# Designing a minibinder for the bacterial flagellar protein FlgN

Target sequence: MLMTIKNKSLENLLILLREYILLLEELLSCLEKEKMFIIDPSLDELYEMNKQKQNILLKIKLAKESVKNILNEFEPNISLKRLIEKIPRSHLREEISHVYREIISLSELIEFTNRQNKEFIQDSLNCISDCIYMFINSSSELHSYRKDGKEFSSQAHFFNQKV

Starting binder: MLDPYSMLLIIFYLAAFIKNGDEEDLEKLIEVLESEEEIAEDEEDAEYIKEFIDELREMIDEKKSAEEIFIPVYNFLKENI

This is the structural model for those sequences.
Amino acid sequence: MLMTIKNKSLENLLILLREYILLLEELLSCLEKEKMFIIDPSLDELYEMNKQKQNILLKIKLAKESVKNILNEFEPNISLKRLIEKIPRSHLREEISHVYREIISLSELIEFTNRQNKEFIQDSLNCISDCIYMFINSSSELHSYRKDGKEFSSQAHFFNQKV
Amino acid sequence: MLDPYSMLLIIFYLAAFIKNGDEEDLEKLIEVLESEEEIAEDEEDAEYIKEFIDELREMIDEKKSAEEIFIPVYNFLKENI
């Protein structure tokens, strides 16, 4: 039982988790640069920065899938936390545990930083979209799309008669 | 949920398209959506975005005006804000 977990597979897992940490660090750096564009935005620079961010996020998605596939080699749908609990005490277990805690800390910091960035631009998103909507609405009939498209098709018969 | 910076880009490219009528701006808007589809964490979110991309491309093929394209884009963004 205690020797059912292969050291080679654990070493491969550790390598992948360390690569995942590097991707998380790249993402955090990208999120911090995004704050600078709020101050002096250029549409072309914002577009290029967003493309870079999207590329990093794609690499992270693929790395998560790779980690999931390695974990499934040990047990179907096992979490990394659960797998670590099953590893016999060793230097390798210690290293994997340390990397896991780093991943958790980085993930929490990334989530916090992303939330801050979202808050900074949320009012701008609402203001710009509402200004464009008001401009379009004053020059054309936009009320038919105010809600759900389904409401557009059904309301003429029912509400006019009841009111 | 779309990334807030992606939503900001979509709004700016839509505004540029309304102002100038340059289809390149609309293609950049769609490229932002395609990137969001690609990075979506689950299949349901990816399909949601893909259905909207397909709707936009259909409107472009039907030669809908910028004002007609604005309404669905605005509604899509409001659902994600």

All structures here are modeled, so every effect on binding is a prediction rather than a measurement.

## 1. What does isoleucine do at position 41?

Changing the binder's E to I at position 41 leaves predicted binding unchanged. This loop glutamate only grazes target K64, and isoleucine finds no lasting partner, so little seems to be at stake. The starting design remains the template, the best design so far.

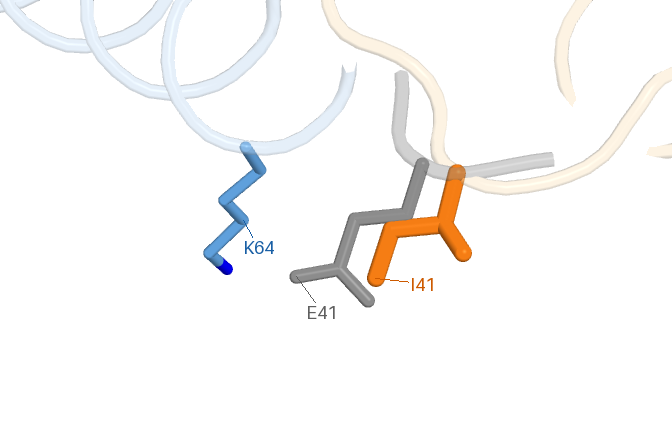
E to I at position 41 beside target K64, with the old side chain gray, the new one orange and target residues blue. Only one of the repeated predictions is pictured each time, with dashes for its possible hydrogen bonds; only those that persist from model to model count as bonds in the text.

## 2. What about changing both ends?

With D to N at position 3 and I to L at position 81, predicted binding stays level. In the template, D3 forms a salt bridge with target K53 near the like-charged E34, while I81 rests on target Q122 and L125. The variant's placement is too uncertain to interpret, and it is set aside.

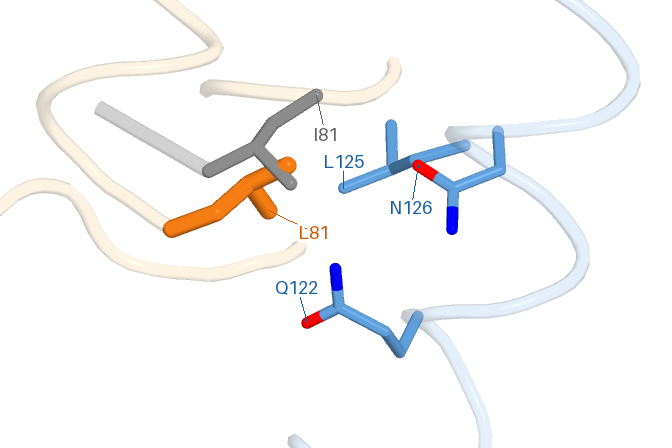
I to L at position 81, with target Q122, L125 and N126.

## 3. How do valine and lysine fare in helix 1?

M to V at position 7 and I to K at position 11 make no difference to predicted binding. Both original residues touch target L125, and I11 also meets I128. Lysine seems an awkward partner for these oily residues, but the model cannot place this variant reliably. The template stays.

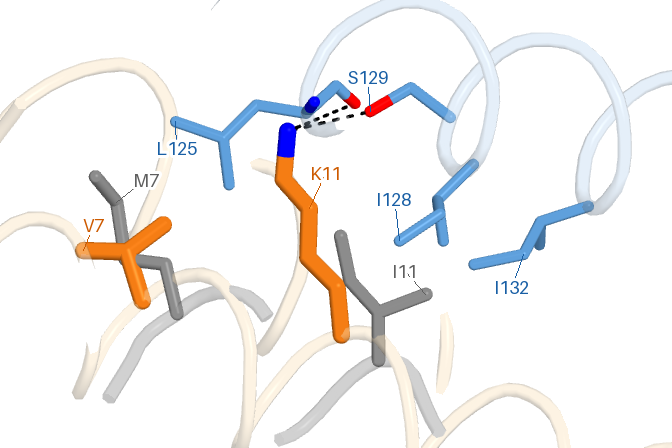
M to V at position 7 and I to K at position 11, near target L125 and I128.

## 4. Tyrosine or leucine at position 5?

Predicted binding is greatly improved by Y to L at position 5. Leucine, early in helix 1, gives up tyrosine's hydrogen bond to the target's E34 backbone and its contact with I38. It keeps target E34, L46 and I121 and adds M49 and N50.

The smaller side chain may let the helix settle better, since binder D3, L8 and I11 also gain contacts. This variant becomes the template.

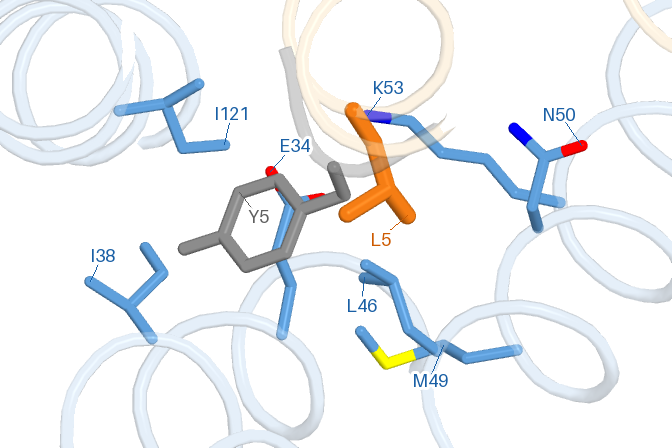
Y to L at position 5, among target E34, I38, L46, M49, N50 and I121.

## 5. What does a pair of methionines do?

I to M at position 18 and I to M at position 81 leave predicted binding where it was. Binder M18 leans on target I136, which isoleucine only brushed, and M81 keeps target Q122 and L125. The flexible side chains offer no evident advantage, and neither is kept.

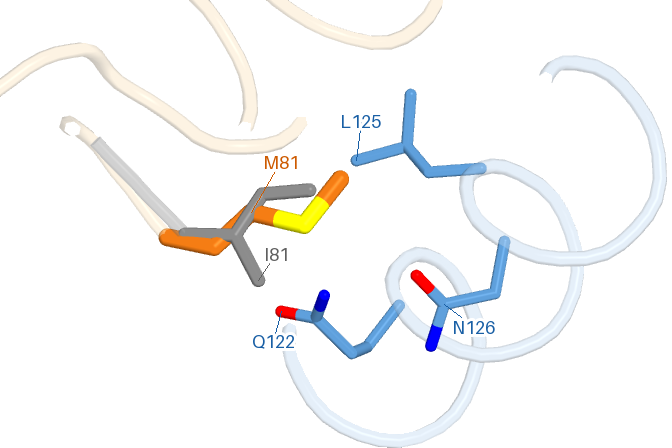
I to M at position 81, with target Q122, L125 and N126.

## 6. What if one neighbor grows and the other shrinks?

Combining M to F at position 7 with L to V at position 8 reduces predicted binding. Binder F7 still meets target L125, but V8 no longer reaches target I121. Binder L5 also loses I121, and I11 loses target L125 and I132. Either change could be loosening helix 1, and both are dropped.

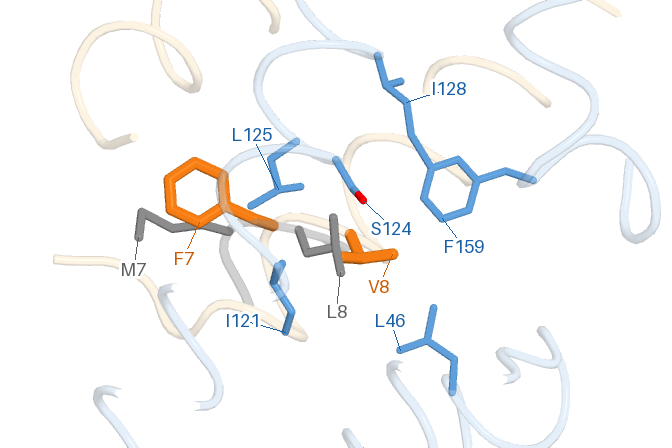
M to F at position 7 and L to V at position 8, near target L46, I121 and L125.

## 7. What does leucine alone do at position 81?

Predicted binding holds steady with I to L at position 81. The binder's last residue still touches target Q122 and L125, suggesting that either isomer suits the spot, although binder L5 slips off target I121. The template keeps isoleucine.

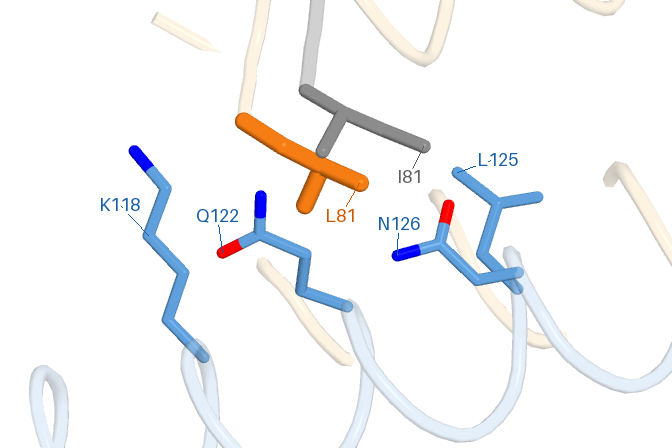
I to L at position 81, with target K118, Q122, L125 and N126.

## 8. How does phenylalanine fare at positions 13 and 38?

Y to F at position 13 and E to F at position 38 have no net effect on predicted binding. Binder F13 retains target L43 and Y47. In helix 2, F38 retains target L58 and a backbone hydrogen bond to K61, which needs no particular side chain. Binder E31 loses a salt bridge to target K51, and the template stands.

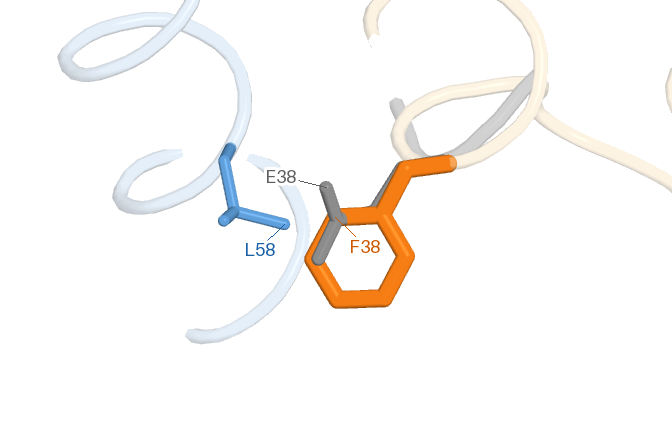
E to F at position 38, beside target L58.

## 9. What about asparagine at 3 with valine at 9?

D to N at position 3 and L to V at position 9 improve predicted binding greatly. Neutral N3 replaces the salt bridge to target K53 with hydrogen bonds to N50 and K53, and also reaches L57. Binder V9 keeps leucine's partners, target L46, Y47 and N50, while binder S6 gains a backbone hydrogen bond to N50.

A closer fit around target N50 may explain the gain, but neither change is tested alone. Both enter the template.

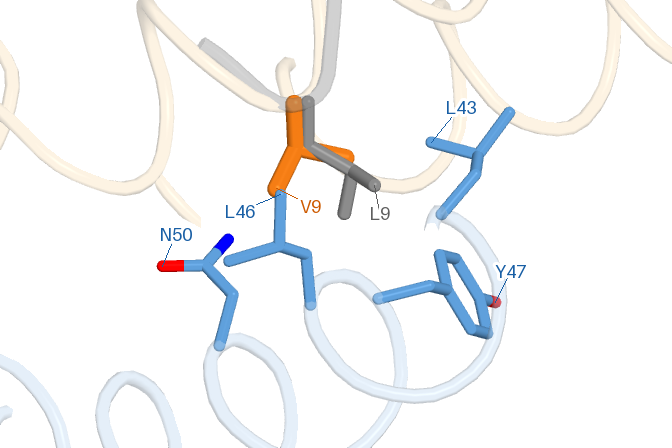
L to V at position 9, among target L43, L46, Y47 and N50.

## 10. What follows from aspartate at 41 and leucine at 81?

Predicted binding is unchanged after E to D at position 41 and I to L at position 81. Binder E41 now forms a salt bridge with target K64, which the shorter aspartate loses, apparently at little cost. Binder L81 again meets target Q122 and L125. Neither change is retained.

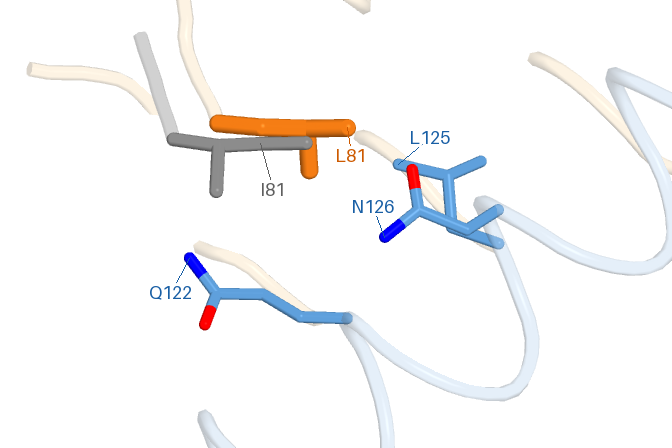
I to L at position 81, near target Q122, L125 and N126.

## 11. What about phenylalanine at 13 with isoleucine at 32?

Together, Y to F at position 13 and V to I at position 32 improve predicted binding. Binder F13 keeps target L43 and Y47. In helix 2, I32 keeps valine's backbone hydrogen bond to target Q54 but loses its contact with Y47. These contacts do not explain the gain, and the pair is carried forward together.

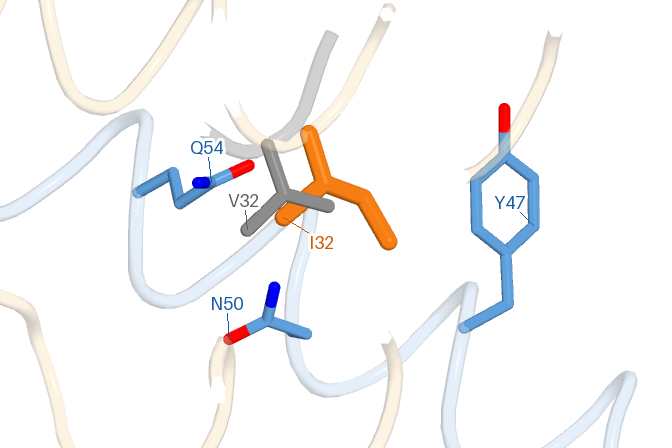
V to I at position 32, with target Y47, N50 and Q54.

## 12. Proline or asparagine at 4, alongside leucine at 81?

P to N at position 4 with I to L at position 81 leaves predicted binding much the same. Binder N4 touches target K118 and I121 as proline did, and L81 keeps its partners. Small shifts may offset each other: binder L8 gains target S124, while N3 loses its bond to target N50 and M7 leaves target L125. The template stays.

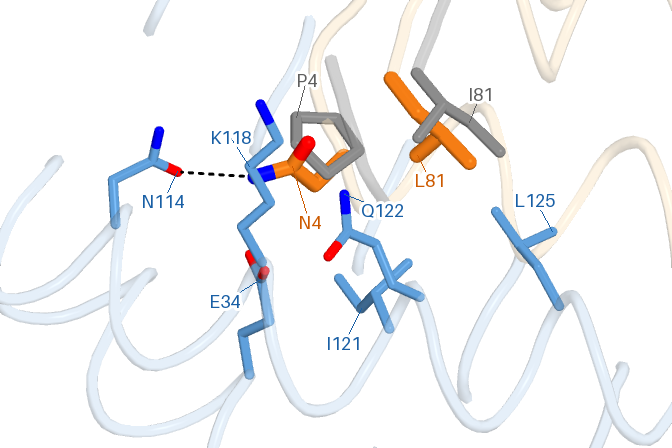
P to N at position 4 and I to L at position 81, near target K118, I121, Q122 and L125.

## 13. What does arginine do at position 13?

F to R at position 13 sharply reduces predicted binding. Arginine keeps target Y47 but loses L43, probably bringing a long, charged side chain into a patch that cannot satisfy it. New bonds from binder K78 to target N126 and D130 do not compensate, so phenylalanine stays.

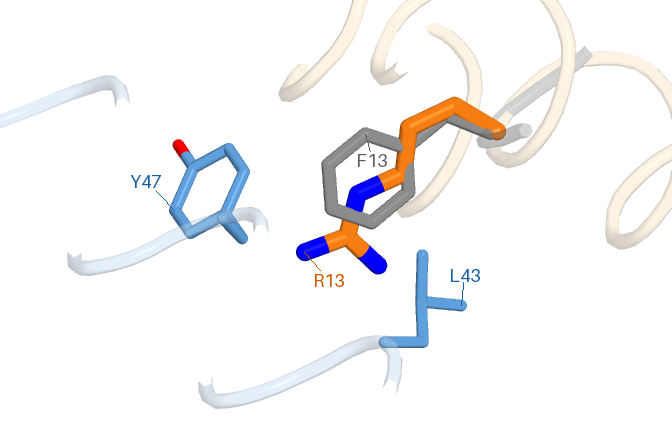
F to R at position 13, with target L43 and Y47.

## 14. How do asparagine at 6 and tyrosine at 31 fare?

Predicted binding is greatly reduced by S to N at position 6 and E to Y at position 31. In the template, S6 hydrogen-bonds to target N50 and Q54, and E31 to target Y47. Larger side chains might disrupt these bonds, but the variant's modeled position is too uncertain to tell. It is discarded.

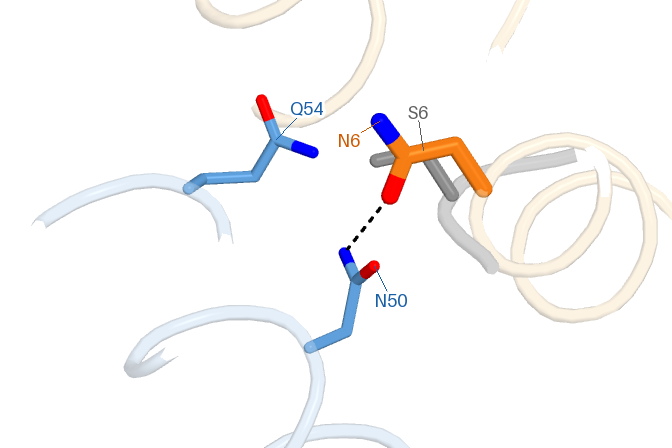
S to N at position 6, beside target N50 and Q54.

## 15. What about serine at 5 and methionine at 8?

L to S at position 5 and L to M at position 8 reduce predicted binding. Binder S5 trades leucine's packing against target E34, M49, N50 and K53 for a hydrogen bond to N50. Binder M8 keeps target I121 and adds S124, while N3 loses target L57. Lost packing is a plausible cause, though the changes are not separated. Both leucines stay.

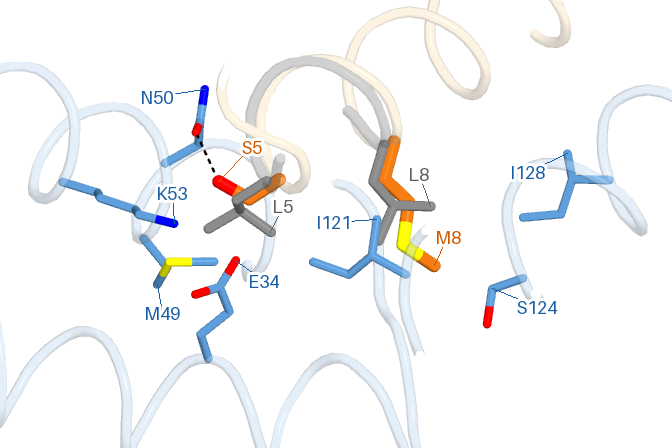
L to S at position 5 and L to M at position 8, near target M49, N50, I121 and S124.

## 16. What if a ring goes in at 15 and alanine at 38?

With A to F at position 15 and E to A at position 38, predicted binding does not budge. Binder F15 keeps target I132 and adds F135, while A38 loses target L58 but retains the backbone bond to K61. Gain and loss may cancel, or both may be minor. The template is kept.

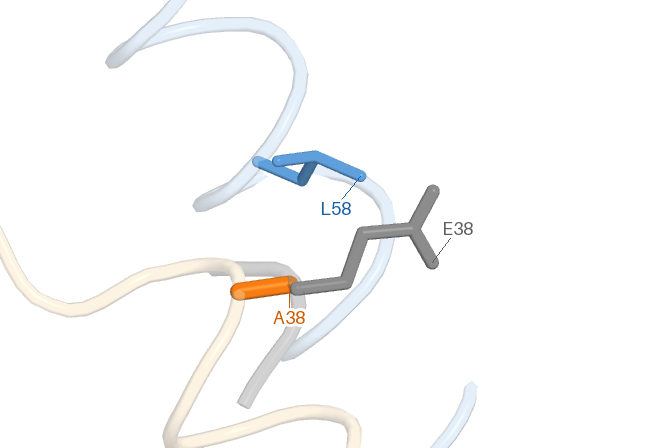
E to A at position 38, beside target L58.

## 17. What happens with smaller residues at 12 and 13?

F to L at position 12 and F to A at position 13 leave predicted binding unchanged. Binder L12 only skims the target's L43, L46 and I128, which phenylalanine pressed against, and A13 loses target Y47 and scarcely reaches L43. This tolerance suggests that arginine's earlier penalty comes from its charge or length more than from the missing ring. Neither change is adopted.

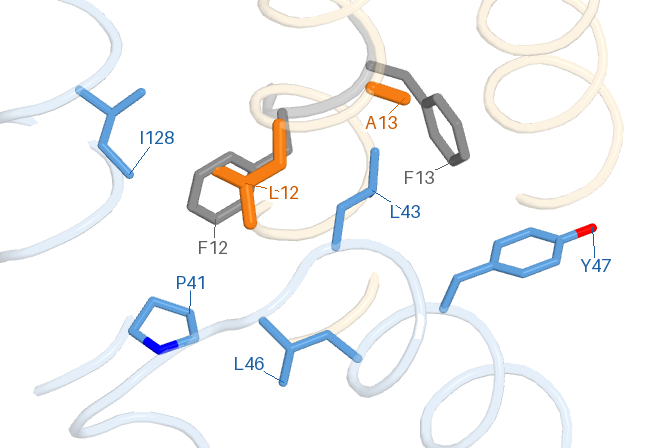
F to L at position 12 and F to A at position 13, near target L43, L46, Y47 and I128.

## The best design and what FlgN wants

Variant 11 is best overall, with greatly improved predicted binding over the start and a confidently modeled interface. It carries N3, L5, V9, F13 and I32.

Final binder: MLNPLSMLVIIFFLAAFIKNGDEEDLEKLIEILESEEEIAEDEEDAEYIKEFIDELREMIDEKKSAEEIFIPVYNFLKENI

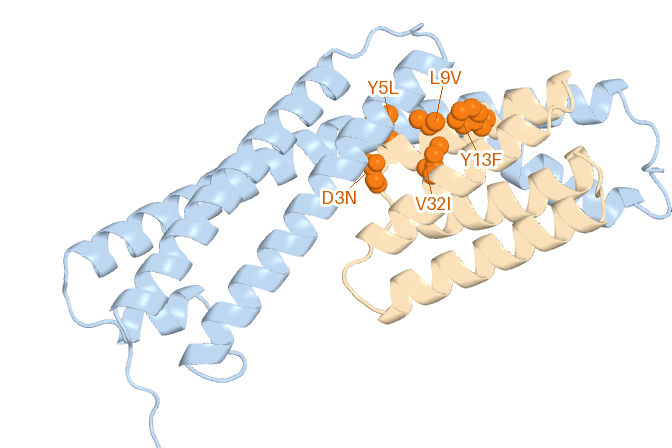
The final complex, with the target pale blue, the binder pale orange and side chains that differ from the start as orange spheres.

The predictions favor a mostly nonpolar helix 1 lying against target L43, L46, Y47, I121, L125, I128 and I132. Binder position 5 does better with leucine than tyrosine, and N3 with V9 and F13 with I32 are favored as pairs. Binder N3 and S6 supply hydrogen bonds to target N50, K53 and Q54. Helix 2 adds bonds to target Y47, Q54 and K61, while helix 4 covers target S129, I132 and I136.

Binder positions 4, 15, 18, 38, 41 and 81 appear tolerant of the changes tried. The predictions argue against arginine at 13 and against three pairings: N6 with Y31, F7 with V8, and S5 with M8.